# Mutating a helical minibinder against a thioredoxin family protein

Target, a thioredoxin family protein from Microbacteriaceae (possibly one domain of it): MRVEILHIEDCANWEEAALRVRTALAVTGHEDATIIITTLRTQEDAARVAFAGSPTITVDGQDLFPTDGGTTDLACRIYFTPSGLAGLPTVGQLTEAIGHRRIGGARVGGATS

Starting design, an 83-residue minibinder: SYLRAPIKAVRNAGKVIVRMGGLTDKEAKKALKGFYKVMQNDIVKMAKRKGLSKKEKNKMLKELKKAYKETMKDMLKAMDAMN

Folding the sequences together gives this model.
């Protein structure tokens, strides 16, 4: 399992995203998963990956919270959480999304509220 | 500029709230305000990390507030149009 955090410099949340992702990986039994931090600097960079705003969190190249499609727009991402709109998913949302991928990859999780 | 992405996110939040549907004006206002506060906090963190002056930070916060107020107005107008 390869986890990647895609971010832009304008959006300050990638360190907190990494902490939450590490916690969710431990809870789901993926403590040994590699987390890679990738800075996107251009729209061309964003076009090469499944970016949907900063931060985007991918597992094996696929967005954990898929939308209608990716974007090359270099903007901070909006997450729907139980406490409202936020700049990051909660640990609970990450745990649920990672847990749904554990057998056969049958379903990619969507944005949750 | 460190402000482009947060401003764009606030404007996008307004569009997303309209597109979701199913919220009252009161709920939509609360949702947008909550996200605006998240972006304010991000600007404060970034200003501290980059060692920006208080004047530079306050200018950025003022511009974010302007974008938030414009977005609130546009969001509520779009919601009324969708009645």
């Amino acid at each position: 399992m390869r986890v990647e955090i895609l971010h832009i410099e304008d959006c300050a949340n990638w360190e907190e995203a990494a902490l939450r992702v590490r916690t969710a990986l431990a809870v789901t039994g993926h403590e040994d998963a590699t987390i890679i931090i990738t800075t996107l600097r251009t729209q061309e960079d964003a076009a090469r990956v499944a970016f949907a705003g900063s931060p985007t969190i991918t597992v094996d190249g696929q967005d954990l919270f898929p939308t209608d499609g990716g974007t090359t727009d270099l903007a901070c991402r909006i997450y729907f959480t139980p406490s409202g709109l936020a700049g990051l998913p909660t640990v609970g949302q990450l745990t649920e999304a990672i847990g749904h991928r554990r057998i056969g990859g049958a379903r990619v999780g969507g944005a949750t509220s | 500029s460190y402000l482009r992405a947060p401003i764009k996110a606030v404007r996008n939040a307004g569009k997303v709230i309209v597109r979701m549907g199913g919220l009252t004006d009161k709920e939509a206002k609360k949702a947008l305000k909550g996200f605006y506060k998240v972006m304010q906090n991000d600007i404060v963190k970034m200003a501290k990390r980059k060692g920006l002056s208080k004047k530079e930070k306050n200018k950025m916060l003022k511009e974010l507030k302007k974008a938030y107020k414009e977005t609130m107005k546009d969001m509520l107008k779009a919601m009324d149009a969708m009645n």

The site consists mostly of loops and draws on two stretches of the target. One runs from I8 to E15 and includes the acidic D10 and E15. The other lies between D73 and G87 and presents a largely nonpolar surface made of A75, C76, I78, F80, L85 and A86. The binder meets the site with its first two helices.

All structures and outcomes described here are computed predictions, and none has been measured in an experiment. Each trial mutates the incumbent, the best design so far, and is compared with it.

## Trial 1: I17R

Binder I17, in helix 1, rests against target L85 and is replaced with arginine. The variant ranks lower, and the starting design remains the incumbent.

R17 only grazes target F80 and L85. A branched hydrocarbon suits this nonpolar patch, so the likely cost is the exchange of that packing for a charged group that prefers water.

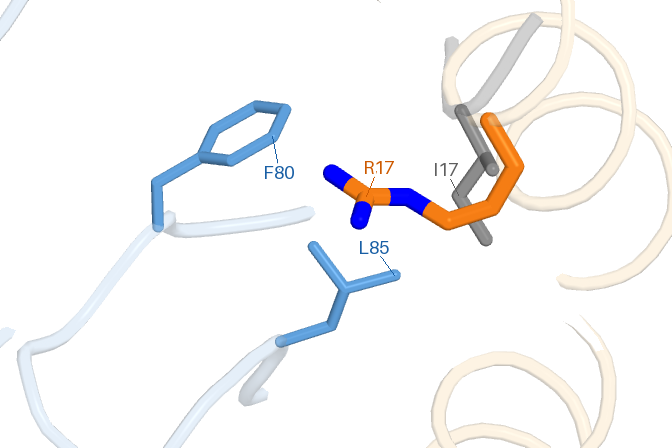
I17R beside target F80 and L85, with the old side chain in gray, the new one in orange and target residues in blue. Here and below, any dashes link polar atoms that lie close in one sampled model; the text follows the consensus of the predictions, so the two can differ.

## Trial 2: A5R

Binder A5, near the start of helix 1, lies against target D10 and A75. Changing it to arginine is expected to hurt badly, and the mutation is dropped.

The variant has no reliably placed complex, so its contacts cannot be read. Although arginine could in principle pair with target D10, there is probably too little room for it where the helix comes this close to the target.

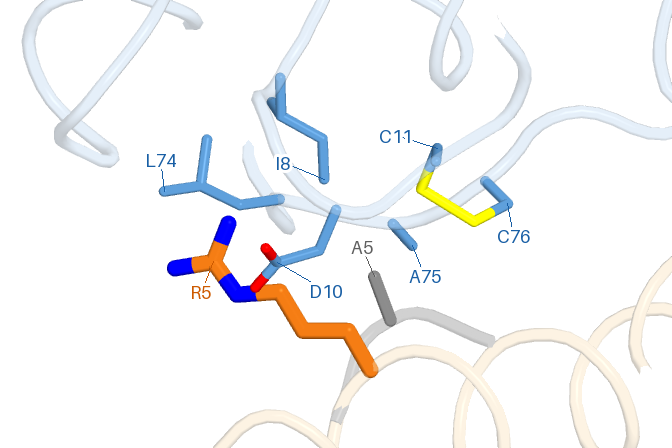
A5R with target I8, D10, C11, L74, A75 and C76.

## Trial 3: M46V/R49L

Both mutations fall in binder helix 2, where M46 brushes target D10 and A12 and R49 forms a salt bridge with target E15. The pair is predicted to bind far worse, and the incumbent stands.

No dependable binding pose emerges. Leucine cannot make the salt bridge, while valine is shorter than methionine and less favorable in a helix. Either change could be responsible, and the trial does not separate them.

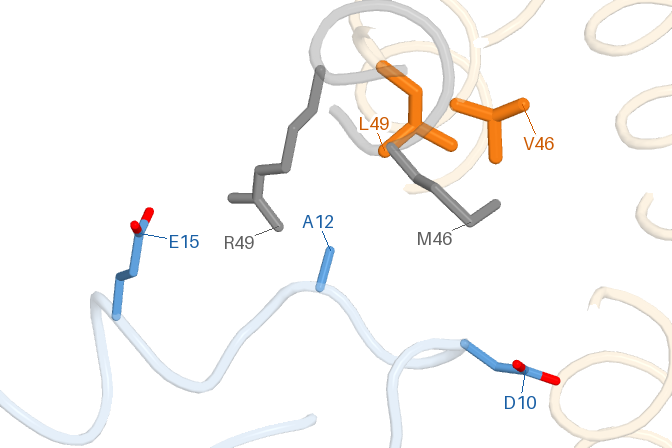
M46V/R49L laid onto the earlier design's pose, with target D10, A12 and E15.

## Trial 4: A31L/Y36H

In binder helix 2, A31 lightly touches target L85, while Y36 has no consistent contact with the target. With leucine and histidine in their places, the design ranks higher and becomes the incumbent.

L31 skims target G84 and L85, and H36 still has no steady partner. Elsewhere, binder V38 now packs against target A86. The larger nonpolar side chain may help helix 2 settle along this loop, but its contacts are light, and neither mutation can be credited alone.

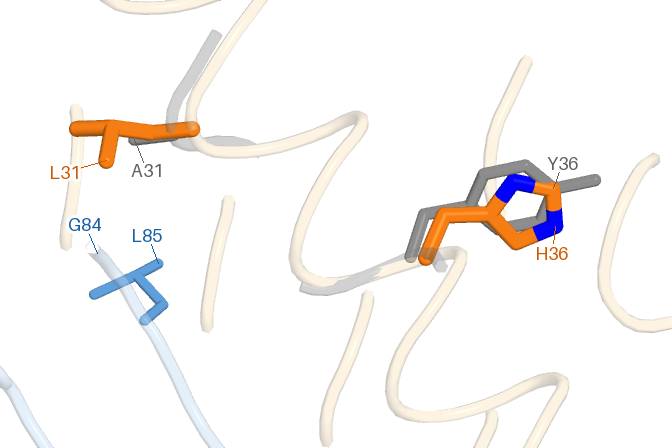
A31L/Y36H with target G84 and L85.

## Trial 5: A13V

Binder A13, in helix 1, makes glancing contact with target I78 and L85. Valine at this position is predicted to bind much worse, so alanine stays.

The binder can no longer be placed on the target with confidence. A light contact need not mean there is space to fill: the branched side chain may crowd the interface, and valine also supports a helix less well than alanine.

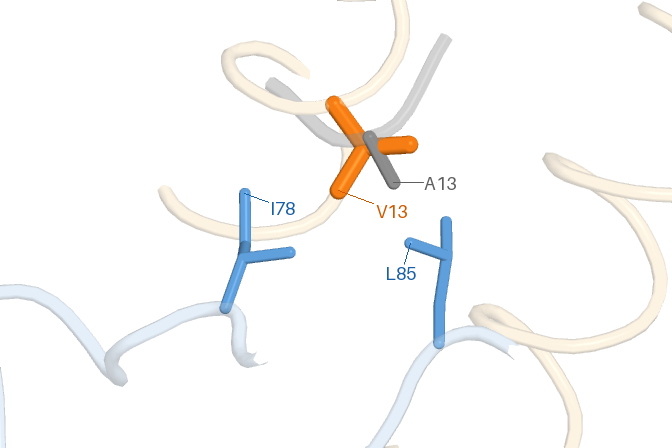
A13V beside target I78 and L85.

## Trial 6: A5S/L31P

Serine replaces binder A5, which packs against target D10 and A75, and proline replaces binder L31, which skims target G84 and L85. Together they are expected to hurt, and neither is kept.

S5 retains the packing and adds hydrogen bonds to target D10 and the backbone of L74, while P31 sits against target L85. These contacts do not explain the decline. Proline may disturb helix 2, or burying the serine hydroxyl may cost more than its hydrogen bonds return.

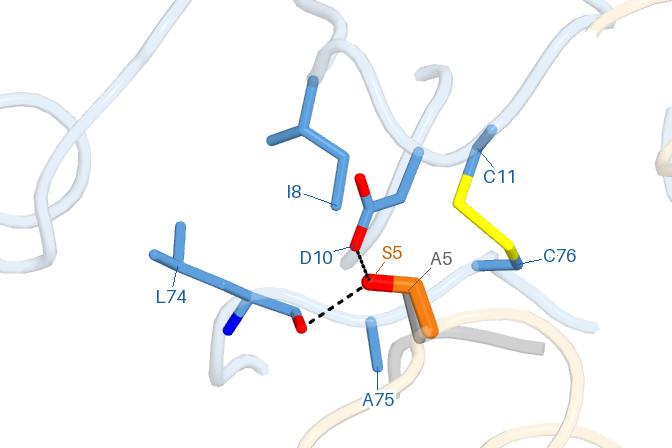
A5S with target I8, D10, C11, L74, A75 and C76.

## Trial 7: K8I

Binder K8, in helix 1, lies against target D73 and A75 and forms a salt bridge with D73. The isoleucine variant is predicted to bind better, and K8I joins A31L/Y36H in the incumbent.

Binder I8 keeps the contact with target A75 and gives up D73. Binder D42 and M46 both gain packing against target A12, while binder V38 loses its contact with target A86. An exposed salt bridge is often worth little, so a compact nonpolar contact and a small shift in seating plausibly outweigh it.

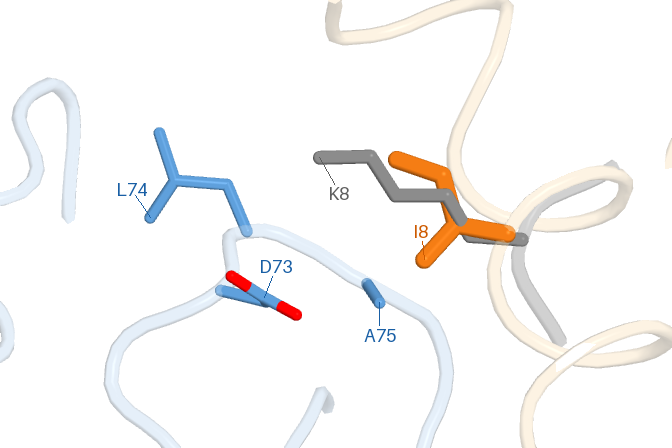
K8I with target D73, L74 and A75.

## Trial 8: A13I

Binder A13, with its light helix 1 contacts to target I78 and L85, now becomes isoleucine. The variant ranks far lower and is set aside.

As with valine, there is no trustworthy pose. Both residues are larger than alanine and branch next to the backbone, so crowding and a less stable helix remain possible explanations. Extra hydrophobicity does not appear to compensate.

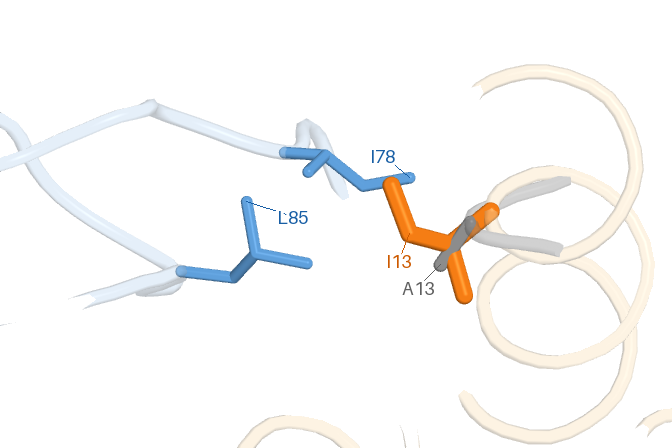
A13I beside target I78 and L85.

## Trial 9: A9L/V16M

Two side chains in binder helix 1 grow: A9, which sits against target C76, and V16, which meets target F80. The combination is expected to hurt severely, and the incumbent is unchanged.

The modelled complex is too uncertain to show new contacts. Leucine at position 9 may push the helix away from target C76, which would resemble the results with bulky residues at binder positions 5 and 13. V16M could also contribute.

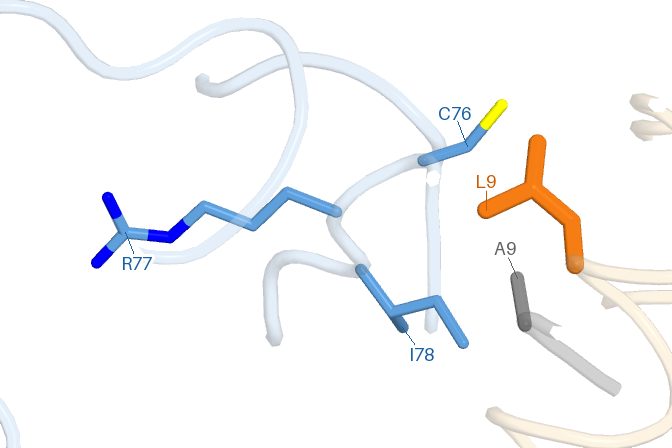
A9L with target C76, R77 and I78.

## Trial 10: P6A

Binder P6, early in helix 1, packs against target C76 and is changed to alanine. The mutation is expected to help and is carried forward with K8I/A31L/Y36H.

A6 makes only faint contact with target C76, and binder M46 loses its packing against target A12. The gains appear a turn earlier in helix 1, where binder Y2 now packs against target C11 and A12 and hydrogen-bonds to the A12 backbone. Removing the proline probably lets the start of the helix adopt a shape that seats the tyrosine better.

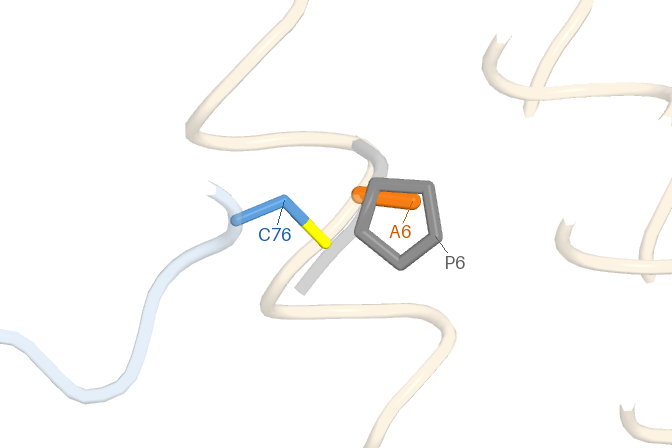
P6A beside target C76.

## Trial 11: M82A

Binder M82, in helix 3, has no lasting contact with the target and is trimmed to alanine. The variant ranks about the same, so the incumbent keeps methionine.

A82 does not engage the target either. The position is presumably too far from the interface for this change to matter.

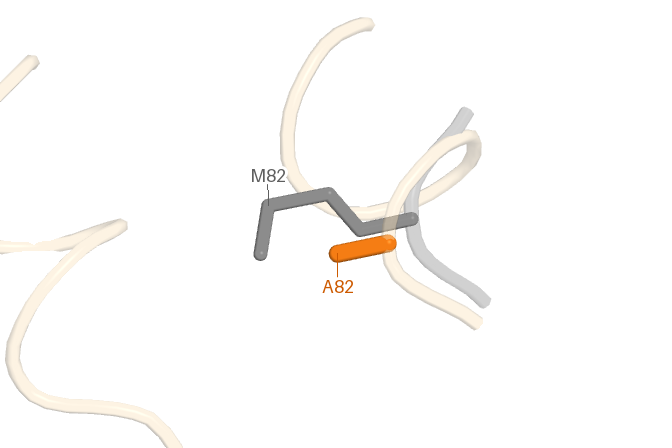
M82A, with no target residue close enough to be drawn.

## Trial 12: D42N

Binder D42, in helix 2, packs against target A12 and hydrogen-bonds to target N13. With asparagine, its neutral counterpart, the design is predicted to bind about as well, and D42 is retained.

N42 makes the same contacts, although binder Y2 loses its hydrogen bond to the target A12 backbone. This suggests that size and hydrogen bonding matter more than charge at position 42.

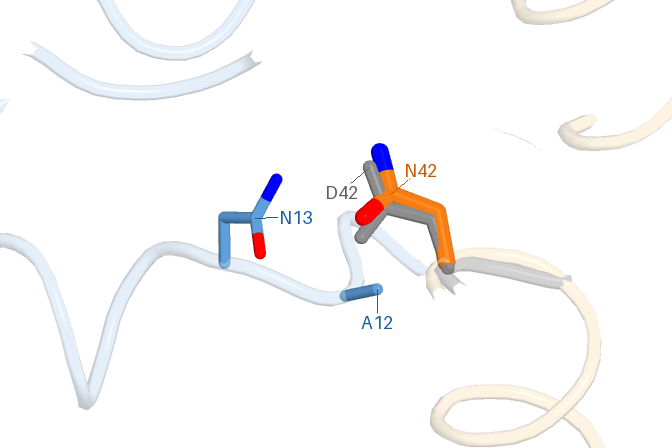
D42N with target A12 and N13.

## Trial 13: Y2A

Binder Y2, in helix 1, nestles among target I8, D10, C11, A12 and C76 and hydrogen-bonds to the A12 backbone. Cutting it back to alanine is expected to hurt, and the tyrosine stays.

A2 just reaches target D10. Binder K50 also loses its packing against D10, while binder M46 regains target A12. The likely reason for the decline is that the aromatic ring spans both stretches of the site, which a methyl group cannot do.

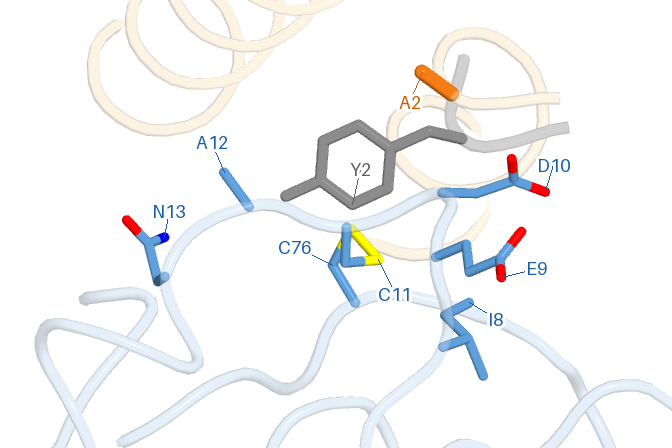
Y2A with target I8 through N13 and C76.

## Trial 14: Y2Q/L31Q

Glutamine replaces both binder Y2, which bridges the target's I8 to A12 stretch and C76, and binder L31, which brushes target G84 and L85. This variant ranks much lower and is not kept.

Q2 preserves the hydrogen bond to the target A12 backbone but loses the ring's packing. Q31 still grazes target G84 and L85, and binder M46 loses its packing against target D10. The hydrogen bond alone seems a poor substitute for tyrosine. The drop is larger than for Y2A, perhaps because a polar residue beside target L85 adds a cost, though neither glutamine is tested alone.

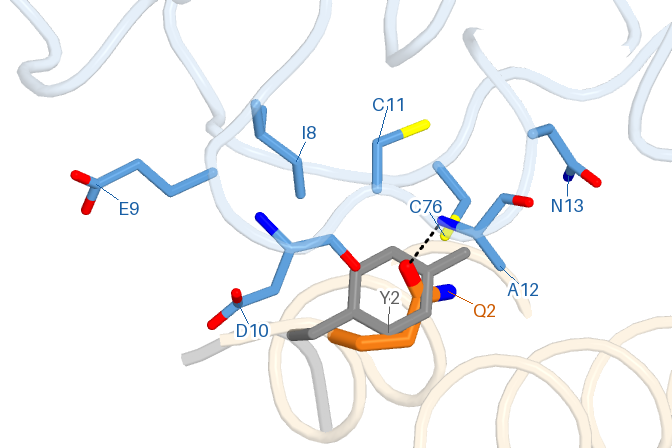
Y2Q with target I8 through N13 and C76.

## Trial 15: K50L

Binder K50, in helix 2, lies against target D10 and forms a salt bridge with it. The leucine variant is predicted to bind worse, leaving the incumbent in place.

L50 hardly reaches target D10, and binder Y2 loses its hydrogen bond to the target A12 backbone. Leucine probably offers little to this acidic neighbor. In K8I, by contrast, the new side chain still has the nonpolar target A75 to rest on once the salt bridge is gone.

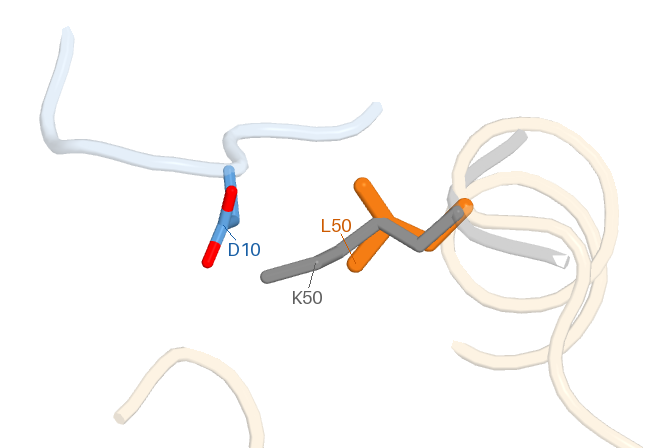
K50L beside target D10.

## Trial 16: Y2R/M39F

Binder Y2, which contacts target I8, D10, C11, A12 and C76, becomes arginine. Binder M39, which meets target C76 from helix 2, becomes phenylalanine. The double mutant is predicted to bind far worse and is discarded.

Its position on the target is uncertain. Arginine may fail to reproduce the tyrosine's packing, and a rigid phenyl ring may not fit where flexible methionine does. Their separate effects are unknown.

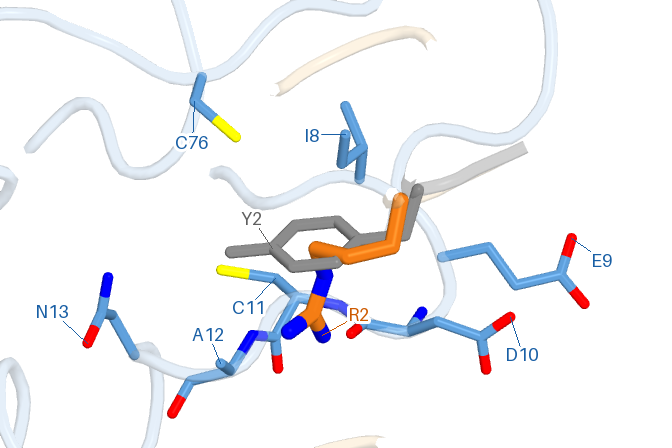
Y2R laid onto the earlier design's pose, with target I8 through N13 and C76.

## The final design: P6A/K8I/A31L/Y36H

The best design overall is the incumbent from trial 10. It ranks far higher than the starting design, and its interface is predicted with confidence.

Final sequence: SYLRAAIIAVRNAGKVIVRMGGLTDKEAKKLLKGFHKVMQNDIVKMAKRKGLSKKEKNKMLKELKKAYKETMKDMLKAMDAMN

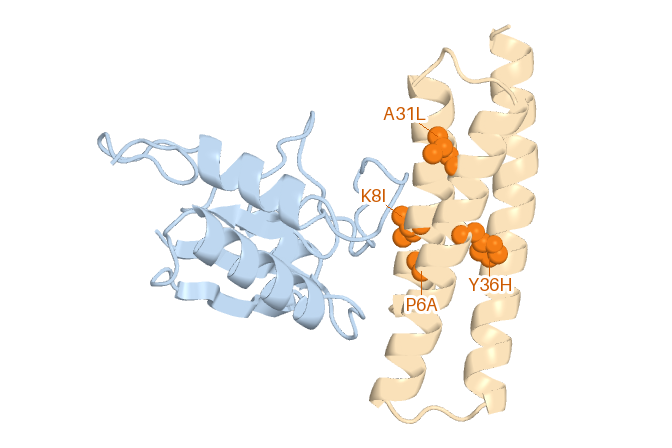
The whole final complex, with the target in pale blue, the binder in pale orange and the side chains of P6A/K8I/A31L/Y36H as orange spheres.

## What this target wants from a binder

Along binder helix 1, the predictions favor a tyrosine followed by a face of small side chains. Y2 reaches both stretches of the site and hydrogen-bonds to the target A12 backbone, apparently helped by alanine in place of proline at position 6. Binder A5 and A9 lie against target A75 and C76, close enough for a backbone hydrogen bond between A5 and C76. Alanine is also preferred at binder position 13, while position 8 does better with isoleucine than with lysine.

The target's nonpolar patch is covered by nonpolar side chains in the favored model. Binder V16 and M20 meet target F80, binder I17 meets target L85, and binder F35 spans target I78, L85 and A86. Binder V38 and M39 rest on target A86 and C76, respectively. Of these binder positions, only 17 is tested alone, and nearby L31 is favored only as a pair with H36.

Around the target's D10 to E15 stretch, the predictions favor keeping polar and charged partners on helix 2. Binder K50 pairs with target D10, binder R49 pairs with target E15, and either aspartate or asparagine at binder position 42 hydrogen-bonds to target N13. Binder K45 and M46 add packing against target A12 and D10, respectively.

The clearest things to avoid in the binder are arginine at position 5 or 17, valine or isoleucine at 13, removal of the ring at 2, and leucine at 50. M46V/R49L, A5S/L31P, A9L/V16M, Y2Q/L31Q and Y2R/M39F are also disfavored as pairs. Overall, the predictions favor a helix 1 that stays close to the target, with small side chains where it seems to fit most tightly.